Engineer: The target is a nuclear transport factor 2 family protein: MSATDPSLAPAIAAYVAAVNSGDSTLVASIFAARAQIFDEREHCVGPQQIARWMGAGARRLEVLGVQQRTGKILLDSRVCGDFPGSPQALRHTFRLDDQGRIERLDISR

The starting binder is an antibody Fv: VH: QVQLVQSGAEVKKPGASVKVSCKAFGYTFTGYAIHWVRQAPGQGLEWVGWINPKGGDTNYAQKFQGRVTMTRDTSISTAYMELSRLRSDDTAVYYCARLVVNGLSFDIWGQGTMVTVSS VL: DIQMTQSPSSVSASVGDRVTIACRASESIYKVLNWYQQRPGKAPQLLIYAASNLQSGVPSRFSGSGSGTDFTLTINSLQPEDFATYYCQQLIRSPVTFGGGTKLEIK

Computed backbone of the complex, before any changes:
Amino acid sequence: MSATDPSLAPAIAAYVAAVNSGDSTLVASIFAARAQIFDEREHCVGPQQIARWMGAGARRLEVLGVQQRTGKILLDSRVCGDFPGSPQALRHTFRLDDQGRIERLDISR
Amino acid sequence: QVQLVQSGAEVKKPGASVKVSCKAFGYTFTGYAIHWVRQAPGQGLEWVGWINPKGGDTNYAQKFQGRVTMTRDTSISTAYMELSRLRSDDTAVYYCARLVVNGLSFDIWGQGTMVTVSS
Amino acid sequence: DIQMTQSPSSVSASVGDRVTIACRASESIYKVLNWYQQRPGKAPQLLIYAASNLQSGVPSRFSGSGSGTDFTLTINSLQPEDFATYYCQQLIRSPVTFGGGTKLEIK
């Protein structure tokens, strides 16, 4: 990954684009087959549940910063949408498999 | 030795259908989406759609919605694209390609299948 | 849809020359931009992925750069086998879109 601007792994860039467009058609391509999302009290396993979760409401995700750590990528964001407390600062913590697919995503305050 | 091998050239009349096959070798077929891209003579590349071989999910370019069907047979590691109600402007080489998430790119392409639609 | 615009549409150059091909996306695609080489009568082949990474087996005279909306492919010391058409492509958002192509002709 390039360090000269917010350089996102391709699967993460596609995830951000999917959230912002409301288009989940690439989810099966960018997530691992047994990928997990943890979003507060919600837990999704696999591309079908993840696509439904992504389609559950319009959101706008603004990338504020990206950090590479051992075994994970931290994306700091501001998320706007039709939910209490919007806009909200949220950290997206991604773990990628050896093919570059998202295998785990934790979303936290 | 990773490769995609496509069925042979087809000549069809307007109004007919064509079904092109794409057999995968040397890798786990269900692990990668298969995209279909066509190229009319002397023209650029045009995306037709994709299939996820694992579950059979598909997505088609709007232009082909209602005329294209993508399927697969995982027991023989083969993807298919069927295009119906053919017109002369469907004359093209049809390629299958494997999507890899590293770059969101097509790292392996089939050799292409020429489909000619003529009266 | 994300529109991809390539320039020039064709270029004629001599063996040994440096050639640069531009690709512009209609909105940011970060660094998720791929380049393909298509020799006459053959399927396209992946040349560069994620803007700047050479695919395995691609000669080091090829390089790519850019991010956001503006990208370039550079061929240093052009060789006869580089006679081909070059396409840029994105897929961070469906549908897949390609540039219109740049035909490289060797003098």

How does it sit?

Analyst: Every structure and binding effect here is computed, not measured. Numbering runs sequentially along each chain, not by an antibody scheme.

VL Y30 lies against target L8 and A13, VL I92 against A14 and A17, and VL L91 against L26. VL V32 and VH L104 share target P10. Beyond this largely helical, nonpolar surface, VH N59 meets target T25, VH V101 covers strand residues G100 and R101, and the VH G31 backbone hydrogen-bonds to target R101.

Engineer: Tell me plainly whether VL Y30→D helps or harms binding.

Analyst: It harms predicted binding severely. The CDR-L1 tyrosine rests on target L8 and A13, while the mutant has no reliable placement. A short, charged aspartate is probably a poor cover for those nonpolar residues.

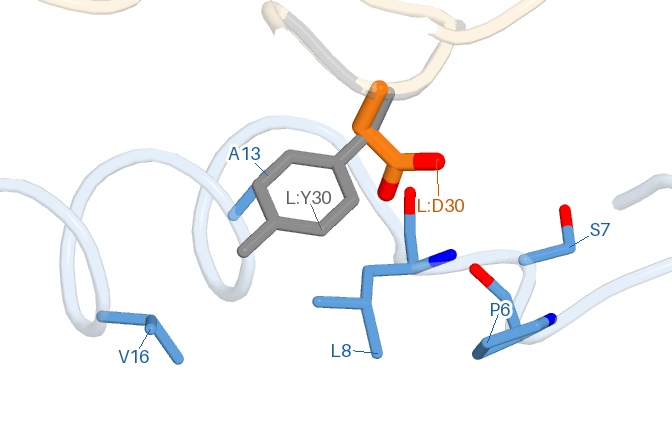
VL Y30→D overlaid on the parent pose near target L8, A13 and V16, with the old side chain gray, the new one orange and target residues blue. Throughout, dashed lines are the polar contacts of just the one model drawn; the description keeps to bonds found in a majority of the models.

Engineer: After VH G31→T, does the binder attach better?

Analyst: No, it is predicted to attach far less well. This CDR-H1 glycine bonds to target R101 through its backbone, and with threonine no dependable pose emerges. A side chain may crowd that approach or distort the loop.

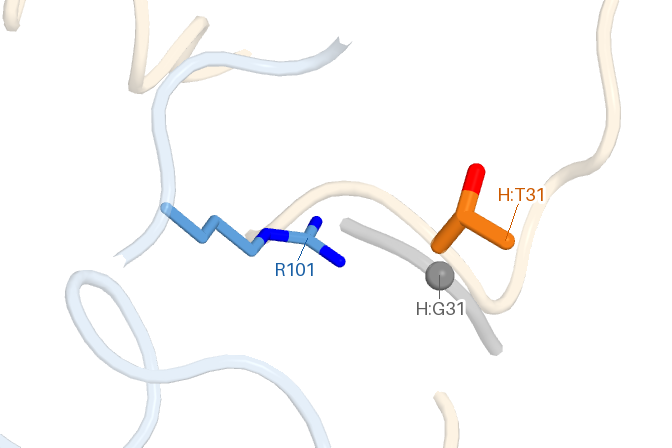
VH G31→T beside target R101.

Engineer: Would VH V101→I hurt the binder's grip?

Analyst: Yes, the modelled grip weakens greatly. The CDR-H3 valine fits against target G100 and R101, but the mutant's position is uncertain. Isoleucine adds just one carbon, which suggests little spare room.

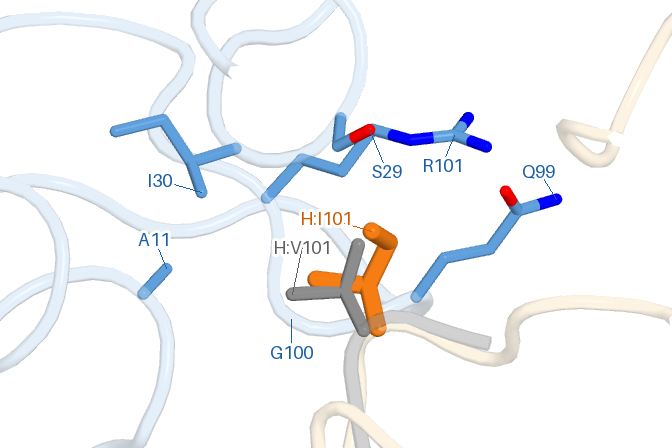
VH V101→I among target A11, S29, G100 and R101.

Engineer: Characterise the binding outcome of VH L99→I.

Analyst: Badly impaired binding is predicted. This CDR-H3 leucine only grazes target S29, yet its isomer leaves the binder without a convincing pose. That faint contact doesn't explain the loss.

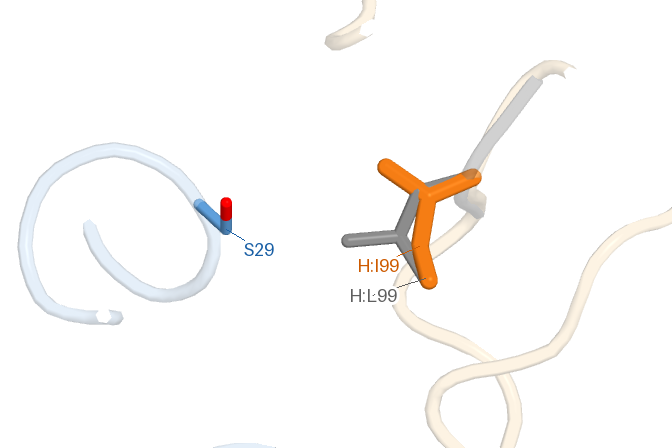
VH L99→I overlaid on the parent pose beside target S29.

Engineer: Does VL R93→L make this a better binder?

Analyst: No, a much worse one in the predictions. The CDR-L3 arginine brushes target A17, S21 and L26, and the mutant cannot be placed with confidence. Its charge or polarity may matter, though these contacts don't show how.

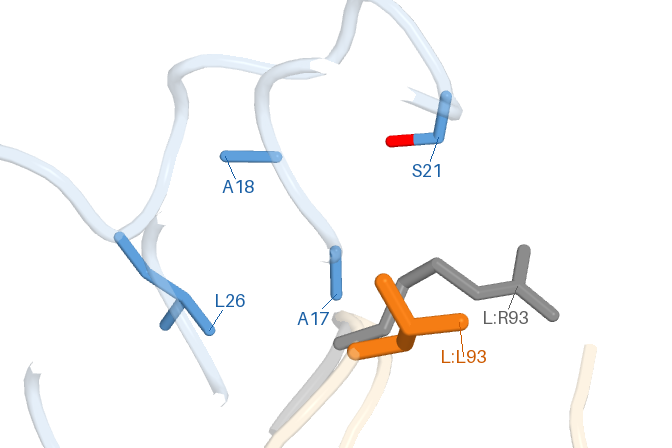
VL R93→L overlaid on the parent pose near target A17, S21 and L26.

Engineer: True or false: VH N59→S strengthens binding.

Analyst: False; computed binding is essentially unchanged. The CDR-H2 asparagine leans on target T25, which the shorter serine scarcely reaches. Close packing there appears dispensable, but the parent sequence keeps asparagine.

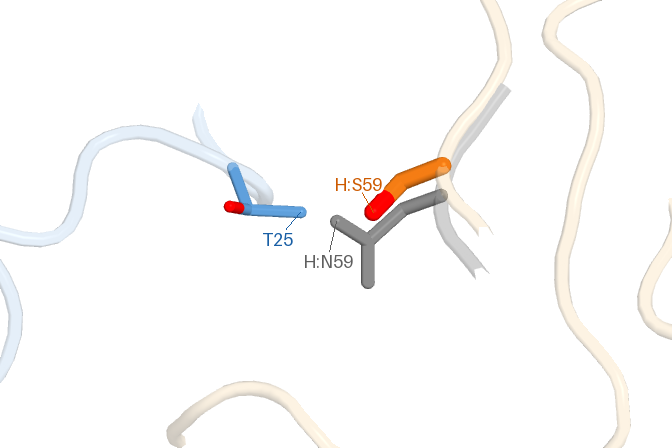
VH N59→S beside target T25.

Engineer: Does VL K31→N help or harm?

Analyst: It helps predicted binding. The CDR-L1 lysine hardly meets target S7, whereas asparagine hydrogen-bonds to it. A compact amide may suit that loop's hydroxyl better than a long, positive side chain does. The substitution joins the parent sequence.

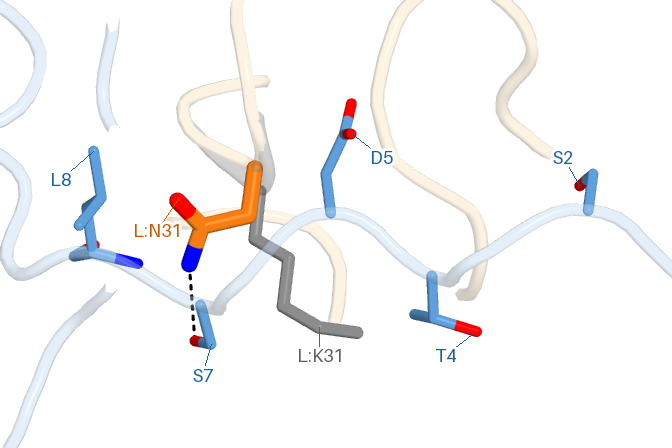
VL K31→N near target D5, S7 and L8.

Engineer: Does the binder attach better after VH G31→W?

Analyst: No, much poorer attachment is expected. No trustworthy pose remains to show the backbone bond to target R101. As with threonine, the likely explanation is that this spot needs glycine's small size or flexibility.

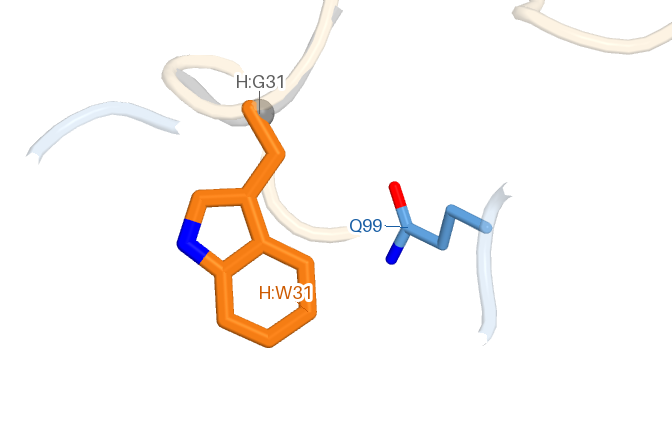
VH G31→W overlaid on the parent pose near target Q99.

Engineer: Would VL V32→I hurt the grip?

Analyst: Yes, it weakens predicted binding. Isoleucine keeps this CDR-L1 position's contact with target P10 and adds A13. Elsewhere, VH N102 gains a backbone-to-backbone hydrogen bond with target Q99, but VL L91 loses target L26. The extra bulk may nudge the binder off that hydrophobic contact.

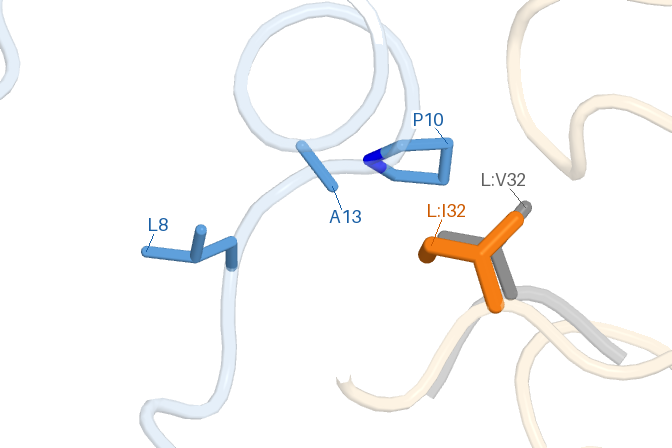
VL V32→I near target L8, P10 and A13.

Engineer: What is the binding outcome of VL V32→F?

Analyst: Greatly impaired binding, as modelled. Valine sits against target P10, while phenylalanine gives no credible arrangement. The penalty grows from isoleucine to phenylalanine, consistent with a size limit.

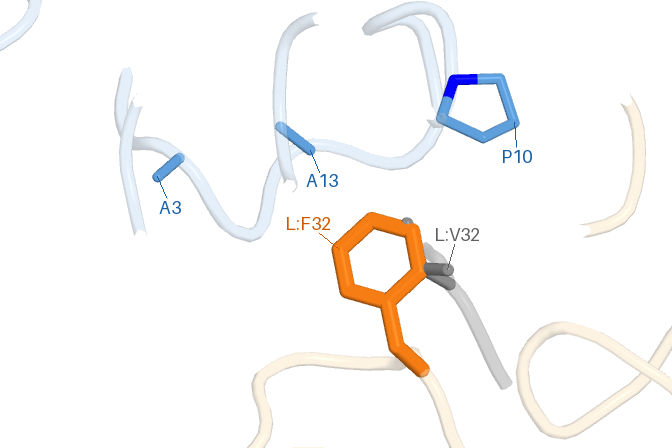
VL V32→F near target A3, P10 and A13.

Engineer: Does VL Y30→V make a better binder?

Analyst: No, it is predicted to make a worse one. Valine keeps target A13 but trades L8 for A3 and T4. VH W50 gains packing with target L26 and A28, and VH D57 a hydrogen bond to Q48. However, VL L91 loses target L26, and VH V101 loses target A11, which it contacts in the current parent. Together with aspartate, this suggests the tyrosine ring helps seat the whole interface.

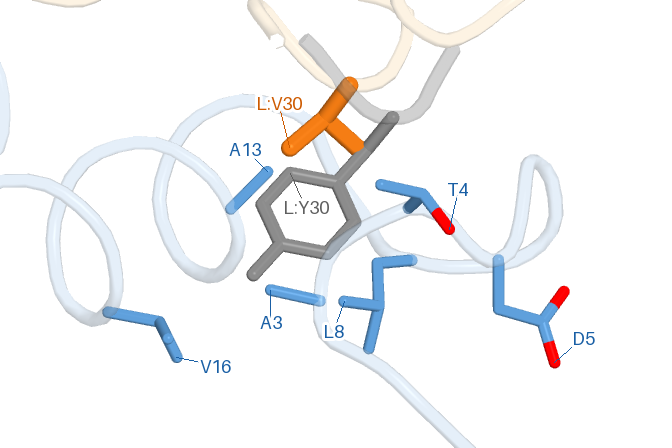
VL Y30→V near target A3, T4, L8 and A13.

Engineer: True or false: VH V101→H strengthens binding.

Analyst: False; computed binding gets far weaker. Histidine retains target R101 and reaches S29 but gives up A11 and G100. New contacts from VH W50, VH L99 and VL I92 to target A28, S29 and A13, respectively, don't compensate. Like isoleucine, histidine seems too large here.

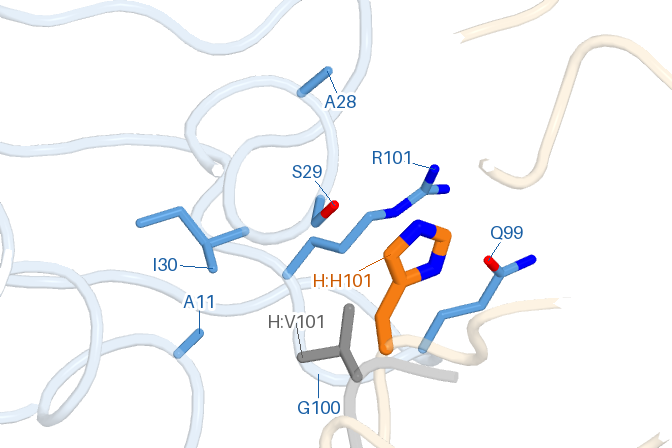
VH V101→H among target A11, S29, G100 and R101.

Engineer: Tell me whether VL R93→W helps or harms.

Analyst: It harms modelled binding. In this parent, arginine skims target S21, D23 and L26. Tryptophan instead lies against target N20, R60 and L61, with the binder in a different pose. Both hydrophobic replacements fare worse, so arginine may favor the original orientation.

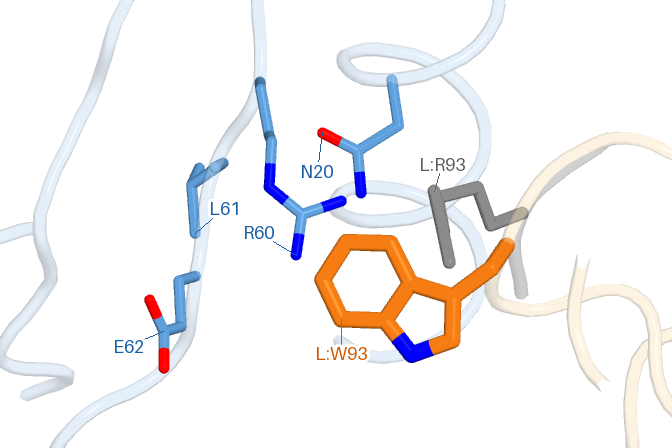
VL R93→W near target N20, R60 and L61, with the parent binder overlaid on the mutant's pose.

Engineer: After VH W50→L, does the binder attach better than before?

Analyst: Yes, it is expected to attach better. The CDR-H2 tryptophan has only glancing contact with target T25 and A28, and leucine just grazes T25. Meanwhile, VL S94 gains packing against target T25, and VL I92 loses A14. Removing a bulky ring may let the neighboring loops settle more favorably. The parent sequence takes this substitution too.

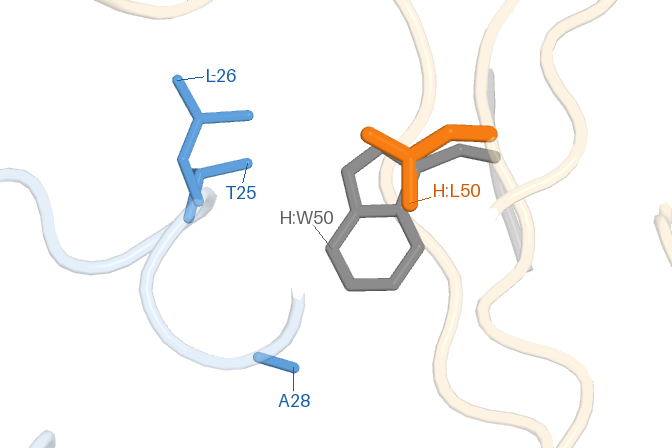
VH W50→L near target T25, L26 and A28.

Engineer: Would VL I92→W hurt the grip?

Analyst: Yes, predicted binding falls sharply. The CDR-L3 isoleucine rests on target A17, and the mutant finds no well-defined pose. An indole ring is probably too bulky against that helix.

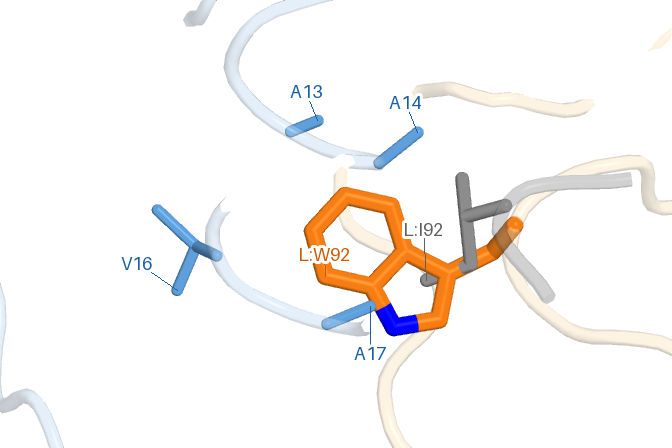
VL I92→W overlaid on the parent pose near target A13, A14, V16 and A17.

Engineer: Characterise the outcome of VL N31→D.

Analyst: Predicted binding is about unchanged. In the current parent, asparagine only brushes target S7 and L8, without its earlier hydrogen bond. Aspartate both hydrogen-bonds to S7 and presses against it, so that bond alone seems insufficient to improve matters. Asparagine stays.

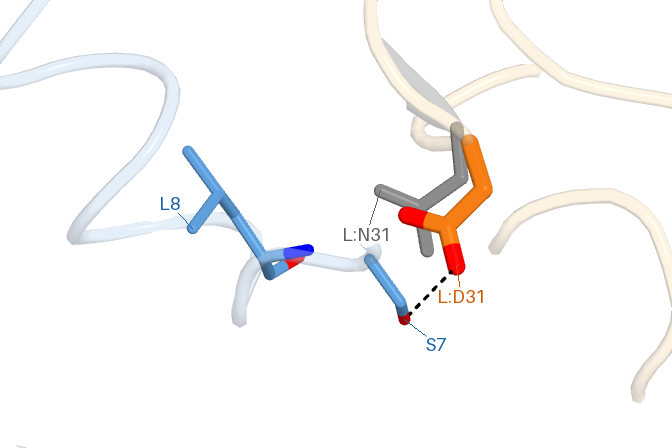
VL N31→D beside target S7 and L8.

Engineer: Which design is best overall?

Analyst: VL K31→N + VH W50→L, with a confidently modelled interface and far better predicted binding than the start: VH: QVQLVQSGAEVKKPGASVKVSCKAFGYTFTGYAIHWVRQAPGQGLEWVGLINPKGGDTNYAQKFQGRVTMTRDTSISTAYMELSRLRSDDTAVYYCARLVVNGLSFDIWGQGTMVTVSS VL: DIQMTQSPSSVSASVGDRVTIACRASESIYNVLNWYQQRPGKAPQLLIYAASNLQSGVPSRFSGSGSGTDFTLTINSLQPEDFATYYCQQLIRSPVTFGGGTKLEIK

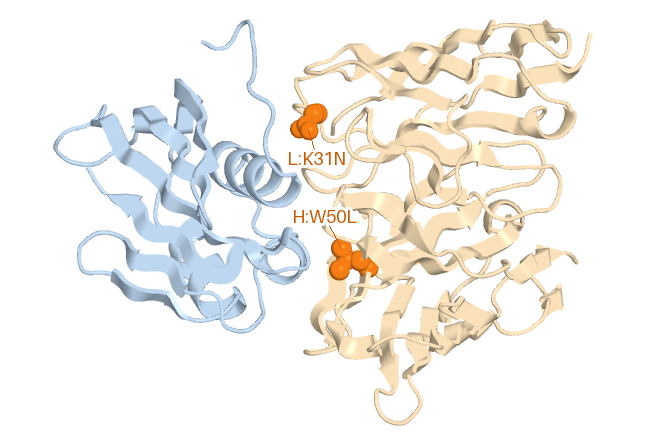
The whole final complex, with the target pale blue, the binder pale orange and the side chains that differ from the start as orange spheres.

Engineer: What does this target want from a binder?

Analyst: The predictions favor closely sized, mostly nonpolar contacts: an aromatic VL Y30 over target L8 and A13, a small VL V32 with VH L104 on P10, aliphatic VL I92 and L91 on A17 and L26 respectively, and a compact VH V101 against A11, G100 and R101.

Polar contacts complete the final model. The VH G31 backbone hydrogen-bonds to target R101, VH N52 to S29, VL S28 to D5, and VH N59 to T25, which VL S94 also touches. The predictions prefer asparagine or aspartate to lysine at VL 31 and leucine to tryptophan at VH 50, and they tolerate serine at VH 59.

They disfavor adding a side chain at VH G31, removing the ring at VL Y30, or enlarging VL V32, VL I92 or VH V101. They also favor keeping VH L99 and VL R93, however lightly those touch the target.